Nanobody substitutions against trafficking protein particle complex subunit 2

The target was a red algal version of trafficking protein particle complex subunit 2, part of the TRAPP vesicle-trafficking machinery. The site combined a short strand, neighboring loops and parts of nearby helices.

Target sequence: MPTLAIVSPNDRPVFEATFPQAFAGKHVVVEQLVLHSSLDMVDEKMWDTRDMYLRVVDRYHDQSISAFVTPSNYRFLLLHDTGEEDGIKHFFTDLHDLFIKATLNPLYVESEPIRSTSFHDKVMLLARKYL

Starting nanobody (VHH): QLQLVESGGGLVQPGGSLRLSCEASGFTDDDYAMGWYRQAPGKQRELVAYINIFYNRGYADSVKGRFTISRDNAKNTVYLQMNSLRPEDTAIYYCAKSSESYQIPDEGSFDYWGKGTPVTVSS

Modelled complex:
């Protein structure tokens, strides 16, 4: 099951999701810890390209971690086994558009959680479309 | 003073509906996950549903499709809409809060509980 994190420049999670939504379990906690541990690989890979989409930056067992980095250094991390680079790139690109809209709100505080049902529901729709 | 106050429990016939509310007060931040536990007589307390600060929701298999959790952060309130109620849903329902606001919680993650609200499903 694909698992998403959006991490702020100060390494704080501002959004997390699993597709489809899961009831609590050890695997979900481990998957988020695995995503957070990949931030060092993201930082190294950023120097290899000017593109925001970094492709696969790390692996965990049979799964891949794909990354996308915004100009303001928010990191989008996806744990998956899909292997479909075009789908993942489209997902991240549209997610970035949603992220921009959510964070342009003057009440949004940088590096704070995105507390928006609309954002959550739109991200779930994007995942169904591309993942 | 930290409080979780449940309301909305009662007696209902099988197939009926109830809506539970839980109002949180006295907490200094809003960055927490909320959940509903239930405990039937002679059984262990079980996590029924959760919702976190990102609006991720989870449900136990026994209630999936029948129960819906939601939250209103402006009111510091979480709701449990219970539809198509069955006699086996009879229990005391407890609201719970976790300090681990970003995680998808498991049954051990909640560290604050209310006093509970009883729900009886009986003809």
């Amino acid at each position: 099951m694909p698992t998403l994190a959006i991490v702020s420049p100060n390494d704080r999670p501002v959004f997390e999701a699993t597709f489809p939504q899961a009831f609590a379990g050890k695997h979900v906690v481990v998957e988020q810890l695995v995503l957070h541990s990949s931030l060092d690989m993201v930082d190294e890979k950023m120097w290899d390209t000017r593109d925001m989409y970094l492709r696969v930056v790390d692996r965990y067992h049979d799964q891949s971690i794909s990354a996308f980095v915004t100009p303001s250094n928010y990191r989008f991390l996806l744990l998956h086994d899909t292997g479909e680079e075009d789908g993942i790139k489209h997902f991240f690109t549209d997610l970035h558009d949603l992220f921009i809209k959510a964070t342009l709100n003057p009440l949004y505080v940088e590096s704070e959680p995105i507390r928006s049902t609309s954002f959550h529901d739109k991200v779930m729709l994007l995942a169904r479309k591309y993942l | 003073q930290l409080q979780l106050v449940e309301s909305g429990g009662g007696l209902v016939q099988p197939g009926g509906s109830l809506r539970l509310s839980c109002e949180a007060s006295g907490f200094t931040d809003d960055d927490y996950a909320m959940g509903w536990y239930r405990q039937a007589p002679g059984k262990q307390r079980e996590l029924v549903a959760y919702i976190n600060i990102f609006y991720n929701r989870g449900y136990a298999d026994s209630v999936k499709g029948r129960f819906t959790i939601s939250r209103d952060n402006a009111k510091n309130t979480v709701y449990l809409q219970m539809n198509s109620l069955r006699p086996e849903d009879t229990a005391i329902y407890y609201c719970a809060k976790s300090s681990e606001s970003y995680q998808i919680p498991d049954e051990g993650s909640f560290d604050y509980w209310g006093k509970g609200t009883p729900v009886t499903v009986s003809s």

All structures and effects on binding here were computed predictions, not measurements. Numbering runs sequentially along each chain and follows no antibody scheme. Each trial was built on, and compared with, the best design up to that point, called the template.

In trial 1, Asn52Asp, Phe54Tyr and Asp106Thr rendered the binder more potent in predicted binding. In CDR2, Tyr54 lay against target Val14, Phe15, Glu16 and Pro113, just as phenylalanine had. Position 52 had no consistent partner either way, and position 106 in CDR3 gave up a faint contact with target Ala24. Elsewhere, binder Asn56 gained packing against target Ala17 and a hydrogen bond to Gln21, while binder Tyr102 left target Pro13. CDR2 may have seated better, though no single substitution could be credited. All three were carried forward.

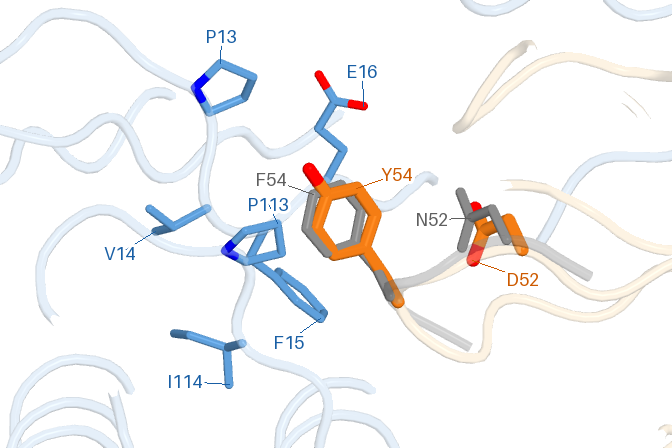
Phe54Tyr and Asn52Asp, with old side chains in gray, new ones in orange, and target residues including Val14, Phe15, Glu16 and Pro113 in blue. Throughout, dashed lines are the polar contacts of just the one model drawn; the text goes by what most predictions agree on, which may be fewer bonds.

Trial 2 made Ile104Asp, a variant expected to bind far more weakly than the template. The CDR3 isoleucine had rested against target Phe23 and Lys26, and with aspartate the binder could not be placed reliably. A short, charged side chain was presumably a poor replacement for hydrocarbon packing, even with a lysine nearby. Ile104 stayed.

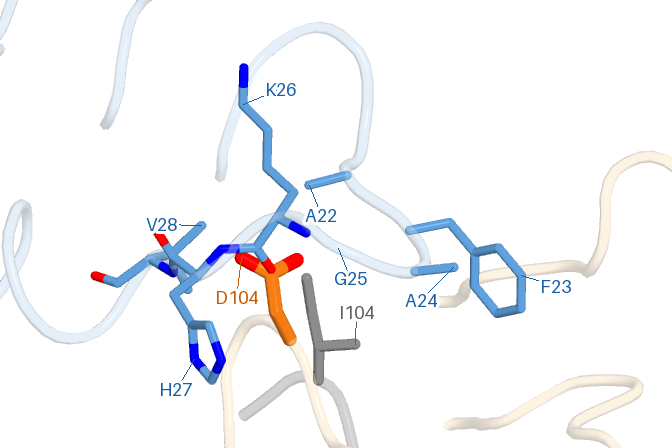
Ile104Asp overlaid on the template's pose, near target Phe23, Lys26 and Val28.

Trial 3 was Arg57Ile, and its predicted effect on binding was strongly unfavorable. Binder Arg57 in CDR2 had hydrogen-bonded to target Gln21 through its own backbone, and the variant gave no dependable complex. Isoleucine has the same backbone groups, so that contact alone did not explain the loss. Its branching may have distorted the loop, or the missing charge may have mattered. Arg57 was retained.

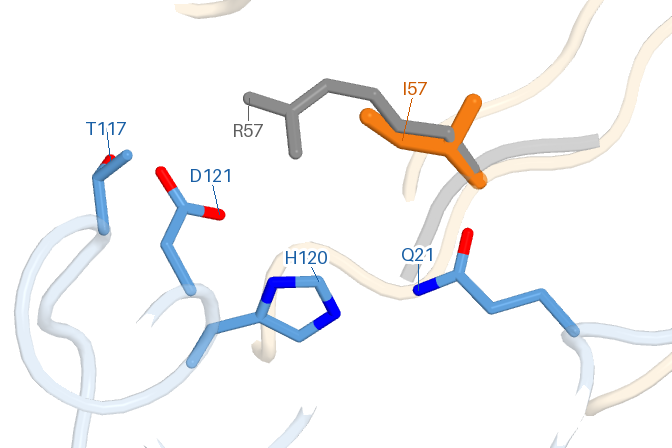
Arg57Ile overlaid on the template's pose, with target Gln21, Thr117, His120 and Asp121.

In the modelled complex for trial 4, the Ile104Leu variant bound about as favorably as the template. Leucine met target Val28 in place of Phe23 and Lys26. Binder Asp31 lost its salt bridge to target Arg115, and binder Asn56 its hydrogen bond to target Gln21, at no evident net cost. Alongside the aspartate result, this suggested that hydrophobic character mattered more at position 104 than exact shape. The template was unchanged.

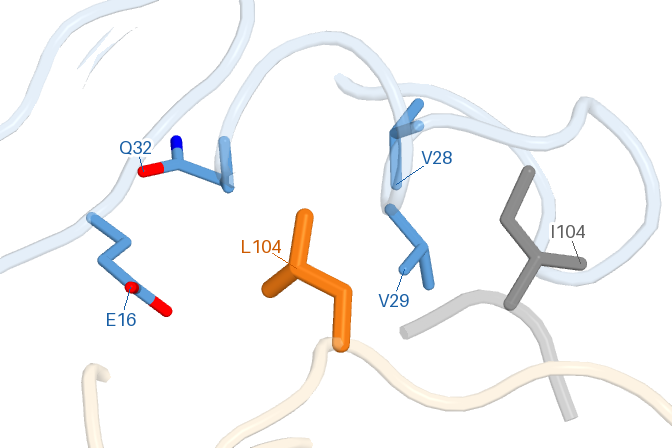
Ile104Leu with the template laid onto the new pose, beside target Glu16, Val28, Val29 and Gln32.

Trial 5 introduced Ser101Arg: predicted binding improved over the template. The CDR3 serine had made no lasting contact, whereas arginine just reached target Glu16. Attraction between their opposite charges was a plausible reason, although the contact was marginal and binder Asp31 lost its salt bridge to target Arg115. Arg101 joined the template.

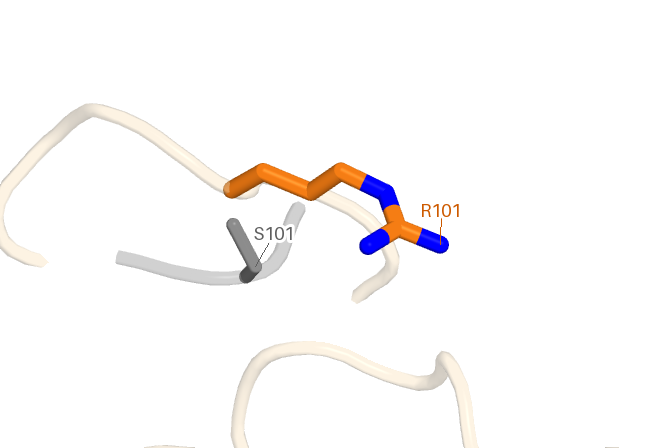
Ser101Arg, with no target residue close enough to be drawn.

With Tyr55Arg in trial 6, the binder was predicted to bind far less readily. Tyr55 in CDR2 had spread across target Arg115, Ser116, Thr117 and His120, with its backbone hydrogen-bonded to His120. The variant had no convincing binding orientation. Losing the broad aromatic surface was the likely problem, perhaps compounded by placing a positive charge beside target Arg115. Tyr55 was kept.

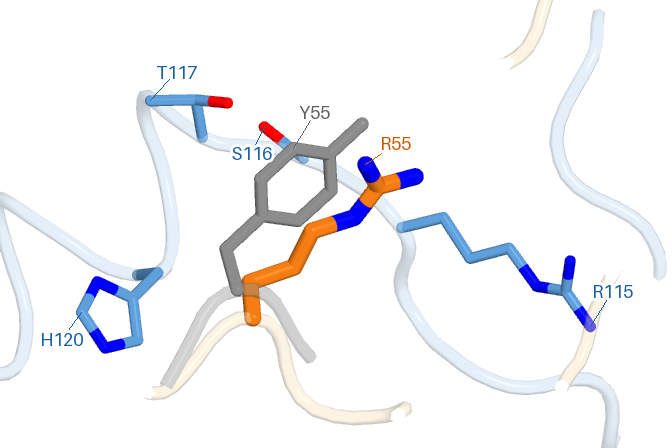
Tyr55Arg overlaid on the template's pose, with target Arg115, Ser116, Thr117 and His120.

In trial 7, Asp30Thr, Tyr54Asn and Thr106Val made the binder less potent in the predictions. Asn54 hydrogen-bonded to the target backbone at Val14, Glu16 and Ile114, but of the ring's packing partners it kept only Phe15. Position 30 in CDR1 lost a glancing contact with target Arg115, and Val106 leaned on target Lys26 where threonine had grazed Gly25.

Binder Asp31 regained its salt bridge and binder Tyr102 bonded to the backbone of target Pro13, but binder Arg101 came near the like-charged target Arg12. The added polar bonds may not have repaid the lost aromatic packing, though the three substitutions could not be separated. None was kept.

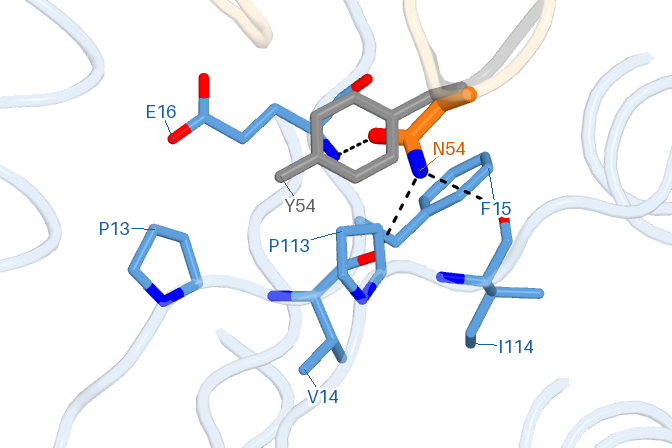
Tyr54Asn among target Val14, Phe15, Glu16, Pro113 and Ile114.

Trial 8 combined Asp29Phe, Asp30Lys, Tyr50Phe and Ile53Val, and this variant was expected to bind more tightly than the template. In CDR1, position 29 still had no steady partner, but Lys30 packed against target Arg115 and hydrogen-bonded to it through the binder backbone, despite their like charges. In CDR2, Phe50 stayed on target Phe23 while losing tyrosine's hydrogen bond to the Ala22 backbone, and Val53 stayed on target Pro113.

Binder Asp31 recovered its salt bridge to target Arg115, though it also approached the like-charged Glu112. Binder Tyr102 picked up target Pro113, and binder Ile104 lost contact with target Ala22. A closer fit around Arg115 might have accounted for the gain, but the evidence applied only to the set. All four entered the template.

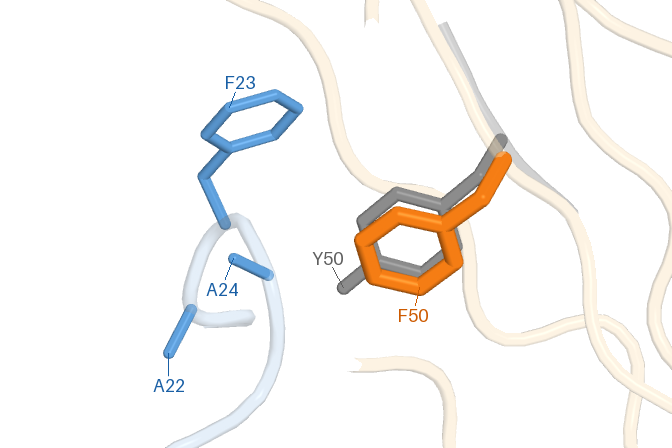
Tyr50Phe beside target Ala22, Phe23 and Ala24.

Trial 9, Phe50Tyr, had essentially no effect on predicted binding. The hydroxyl restored the hydrogen bond to the backbone of target Ala22, and either ring sat against target Phe23. The bond apparently added little, perhaps because it only replaced bonds to water. The template kept Phe50.

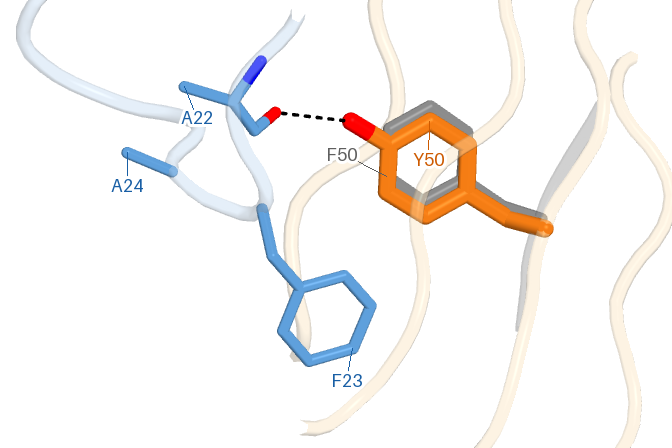
Phe50Tyr beside target Ala22, Phe23 and Ala24.

As modelled in trial 10, the variant carrying Asn56Thr, Arg57Tyr and Tyr102Asp bound far less favorably than the template. Binder Asn56 had hydrogen-bonded to target Gln21, His120 and the Glu16 backbone while packing against Ala17 and Gln21. Binder Arg57 had only skimmed target Gln21, Thr117 and Asp121, and binder Tyr102 had bonded to target Glu112 and rested on Pro113. No trustworthy arrangement emerged for the variant. Disruption of the Asn56 network and repulsion between Asp102 and target Glu112 were both possible causes. The set was dropped.

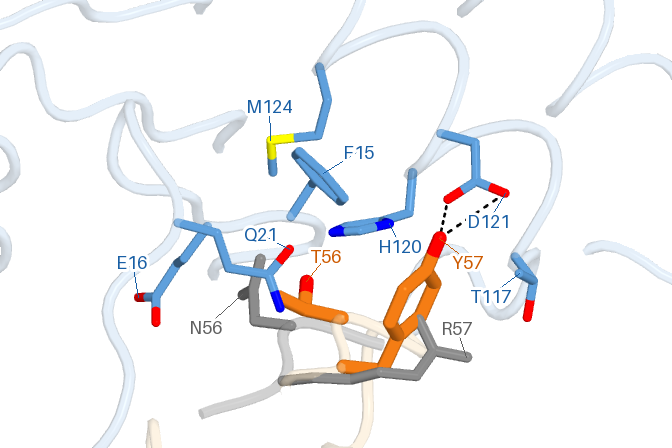
Asn56Thr and Arg57Tyr, with target residues including Glu16, Gln21, His120 and Asp121.

Trial 11 made Asn56Ser alone: computed binding deteriorated sharply versus the template, and the binder's placement became uncertain. Serine is polar too, but its short hydroxyl probably could not span target Glu16, Gln21 and His120 as the asparagine amide had, with its separate donor and acceptor groups. Asn56 remained.

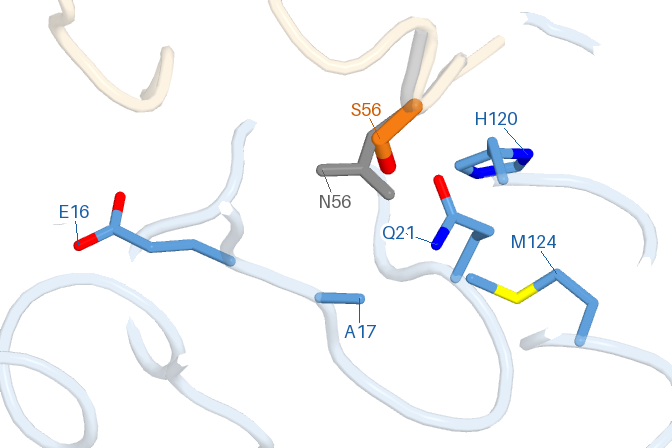
Asn56Ser overlaid on the template's pose, near target Glu16, Ala17, Gln21 and His120.

Given Tyr55Leu, Arg57Tyr and Tyr102Glu in trial 12, the binder was predicted to engage the target far less readily. There was no reliable structure from which to read new contacts. Leucine may have covered the target stretch from Arg115 to His120 less well than the ring, and Glu102 may have been repelled by target Glu112, tyrosine's former partner. The light contacts of binder Arg57 were also at stake, so the cause remained unresolved. The template stood.

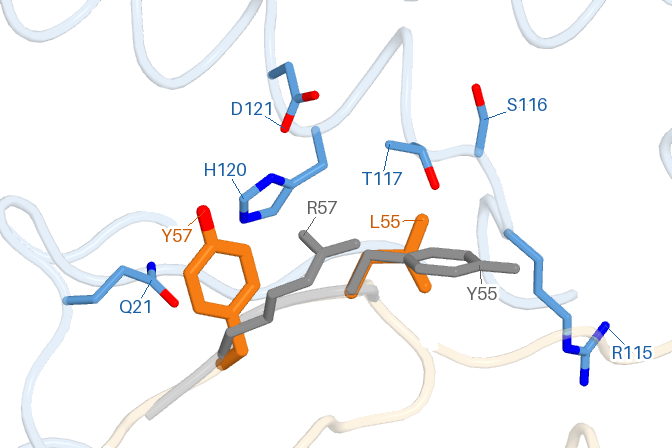
Tyr55Leu and Arg57Tyr overlaid on the template's pose, near target Gln21, Arg115, Thr117 and His120.

In trial 13, Val53Ile rendered the binder more potent in computed binding. Both residues sat against target Pro113, and isoleucine's extra carbon may have filled the space better. Binder Asp31 also moved clear of target Glu112, possibly easing repulsion, while binder Tyr102 came off Pro113. This suggested that trial 8 had improved in spite of its valine. Ile53 went back into the template.

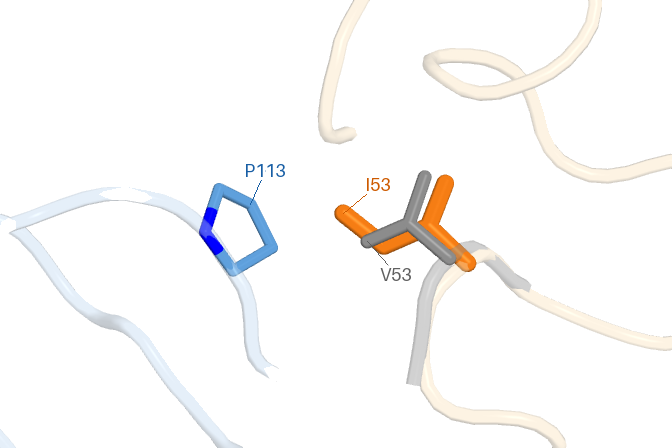
Val53Ile next to target Pro113.

Trial 14 made Glu107Lys, which was expected to bind more weakly than the template. Either CDR3 side chain only brushed target Ala24, and binder Tyr102 regained its packing on target Pro113. The contacts did not explain the decline, although a charge reversal can act over longer distances or alter a loop's shape. Glu107 stayed.

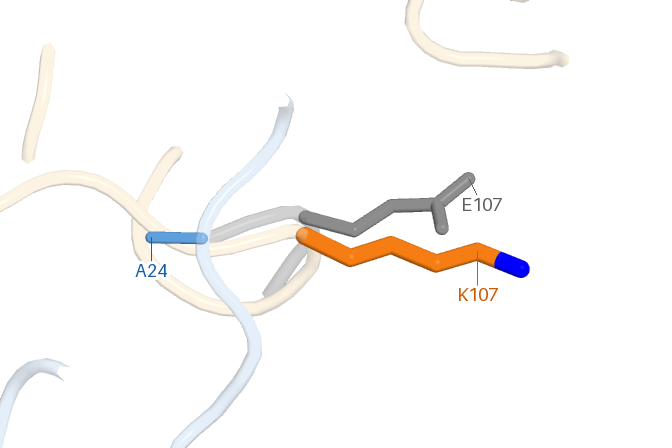
Glu107Lys next to target Ala24.

Trial 15 combined Tyr55Asn, Asn56Glu and Ile104Thr, with a strongly unfavorable predicted effect on binding. The substitutions removed the ring lying along target Arg115 to His120, put a longer, charged residue into the Asn56 network, and shortened a hydrophobic side chain that by then rested on target Glu16, Val29 and Gln32. The variant could not be positioned with confidence. Each position had already proved sensitive to a different single substitution, so any or all could have contributed. None was adopted.

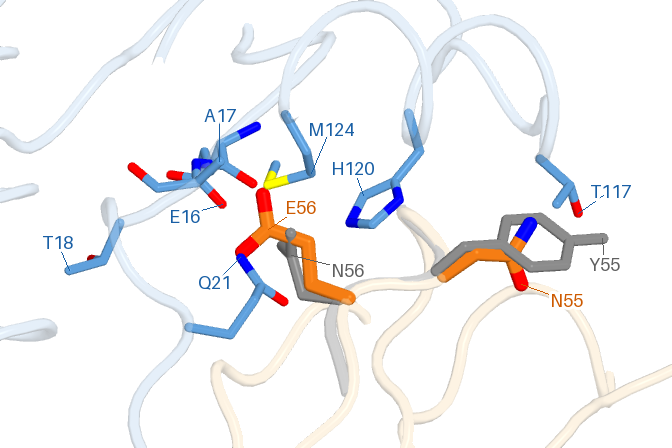
Asn56Glu and Tyr55Asn overlaid on the template's pose, near target Glu16, Gln21, Thr117 and His120.

The best design overall came from trial 13. It differed from the start by Asp29Phe, Asp30Lys, Tyr50Phe, Asn52Asp, Phe54Tyr, Ser101Arg and Asp106Thr, and it was predicted to bind far better, with a confidently modelled interface.

Final sequence: QLQLVESGGGLVQPGGSLRLSCEASGFTFKDYAMGWYRQAPGKQRELVAFIDIYYNRGYADSVKGRFTISRDNAKNTVYLQMNSLRPEDTAIYYCAKSSERYQIPTEGSFDYWGKGTPVTVSS

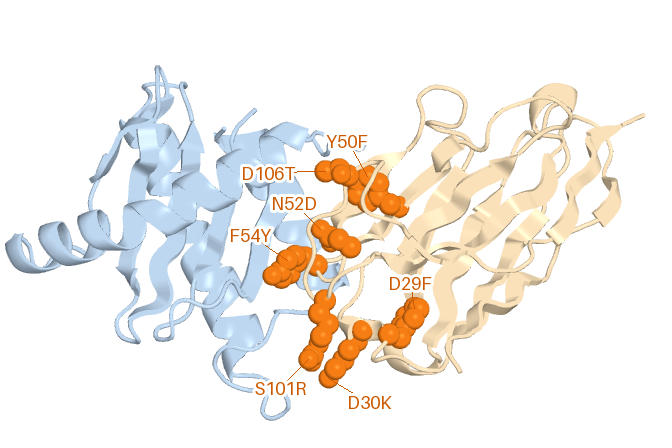
The whole final complex, with the target in pale blue, the binder in pale orange and side chains that differ from the start as orange spheres.

For this target, the predictions favored an interface carried by the binder's CDR2. That meant isoleucine over valine at 53 against target Pro113, probably an aromatic ring at 54 over target Val14 to Glu16, tyrosine at 55 along target Arg115 to His120, and asparagine at 56 linking target Glu16, Gln21 and His120. Arginine was strongly preferred to isoleucine at 57 despite its modest contacts, while either phenylalanine or tyrosine served at 50, joining framework Leu47 against target Phe23. In CDR3 they favored isoleucine or leucine at 104, arginine over serine at 101 and glutamate over lysine at 107. Binder Lys30 and Asp31 engaged target Arg115, although neither was tested alone.

The predictions argued against putting a charge in place of the packing side chains at 55 and 104, or shortening Asn56. Extra hydrogen bonds were no guarantee of better predicted binding, particularly where they came at the expense of ring packing.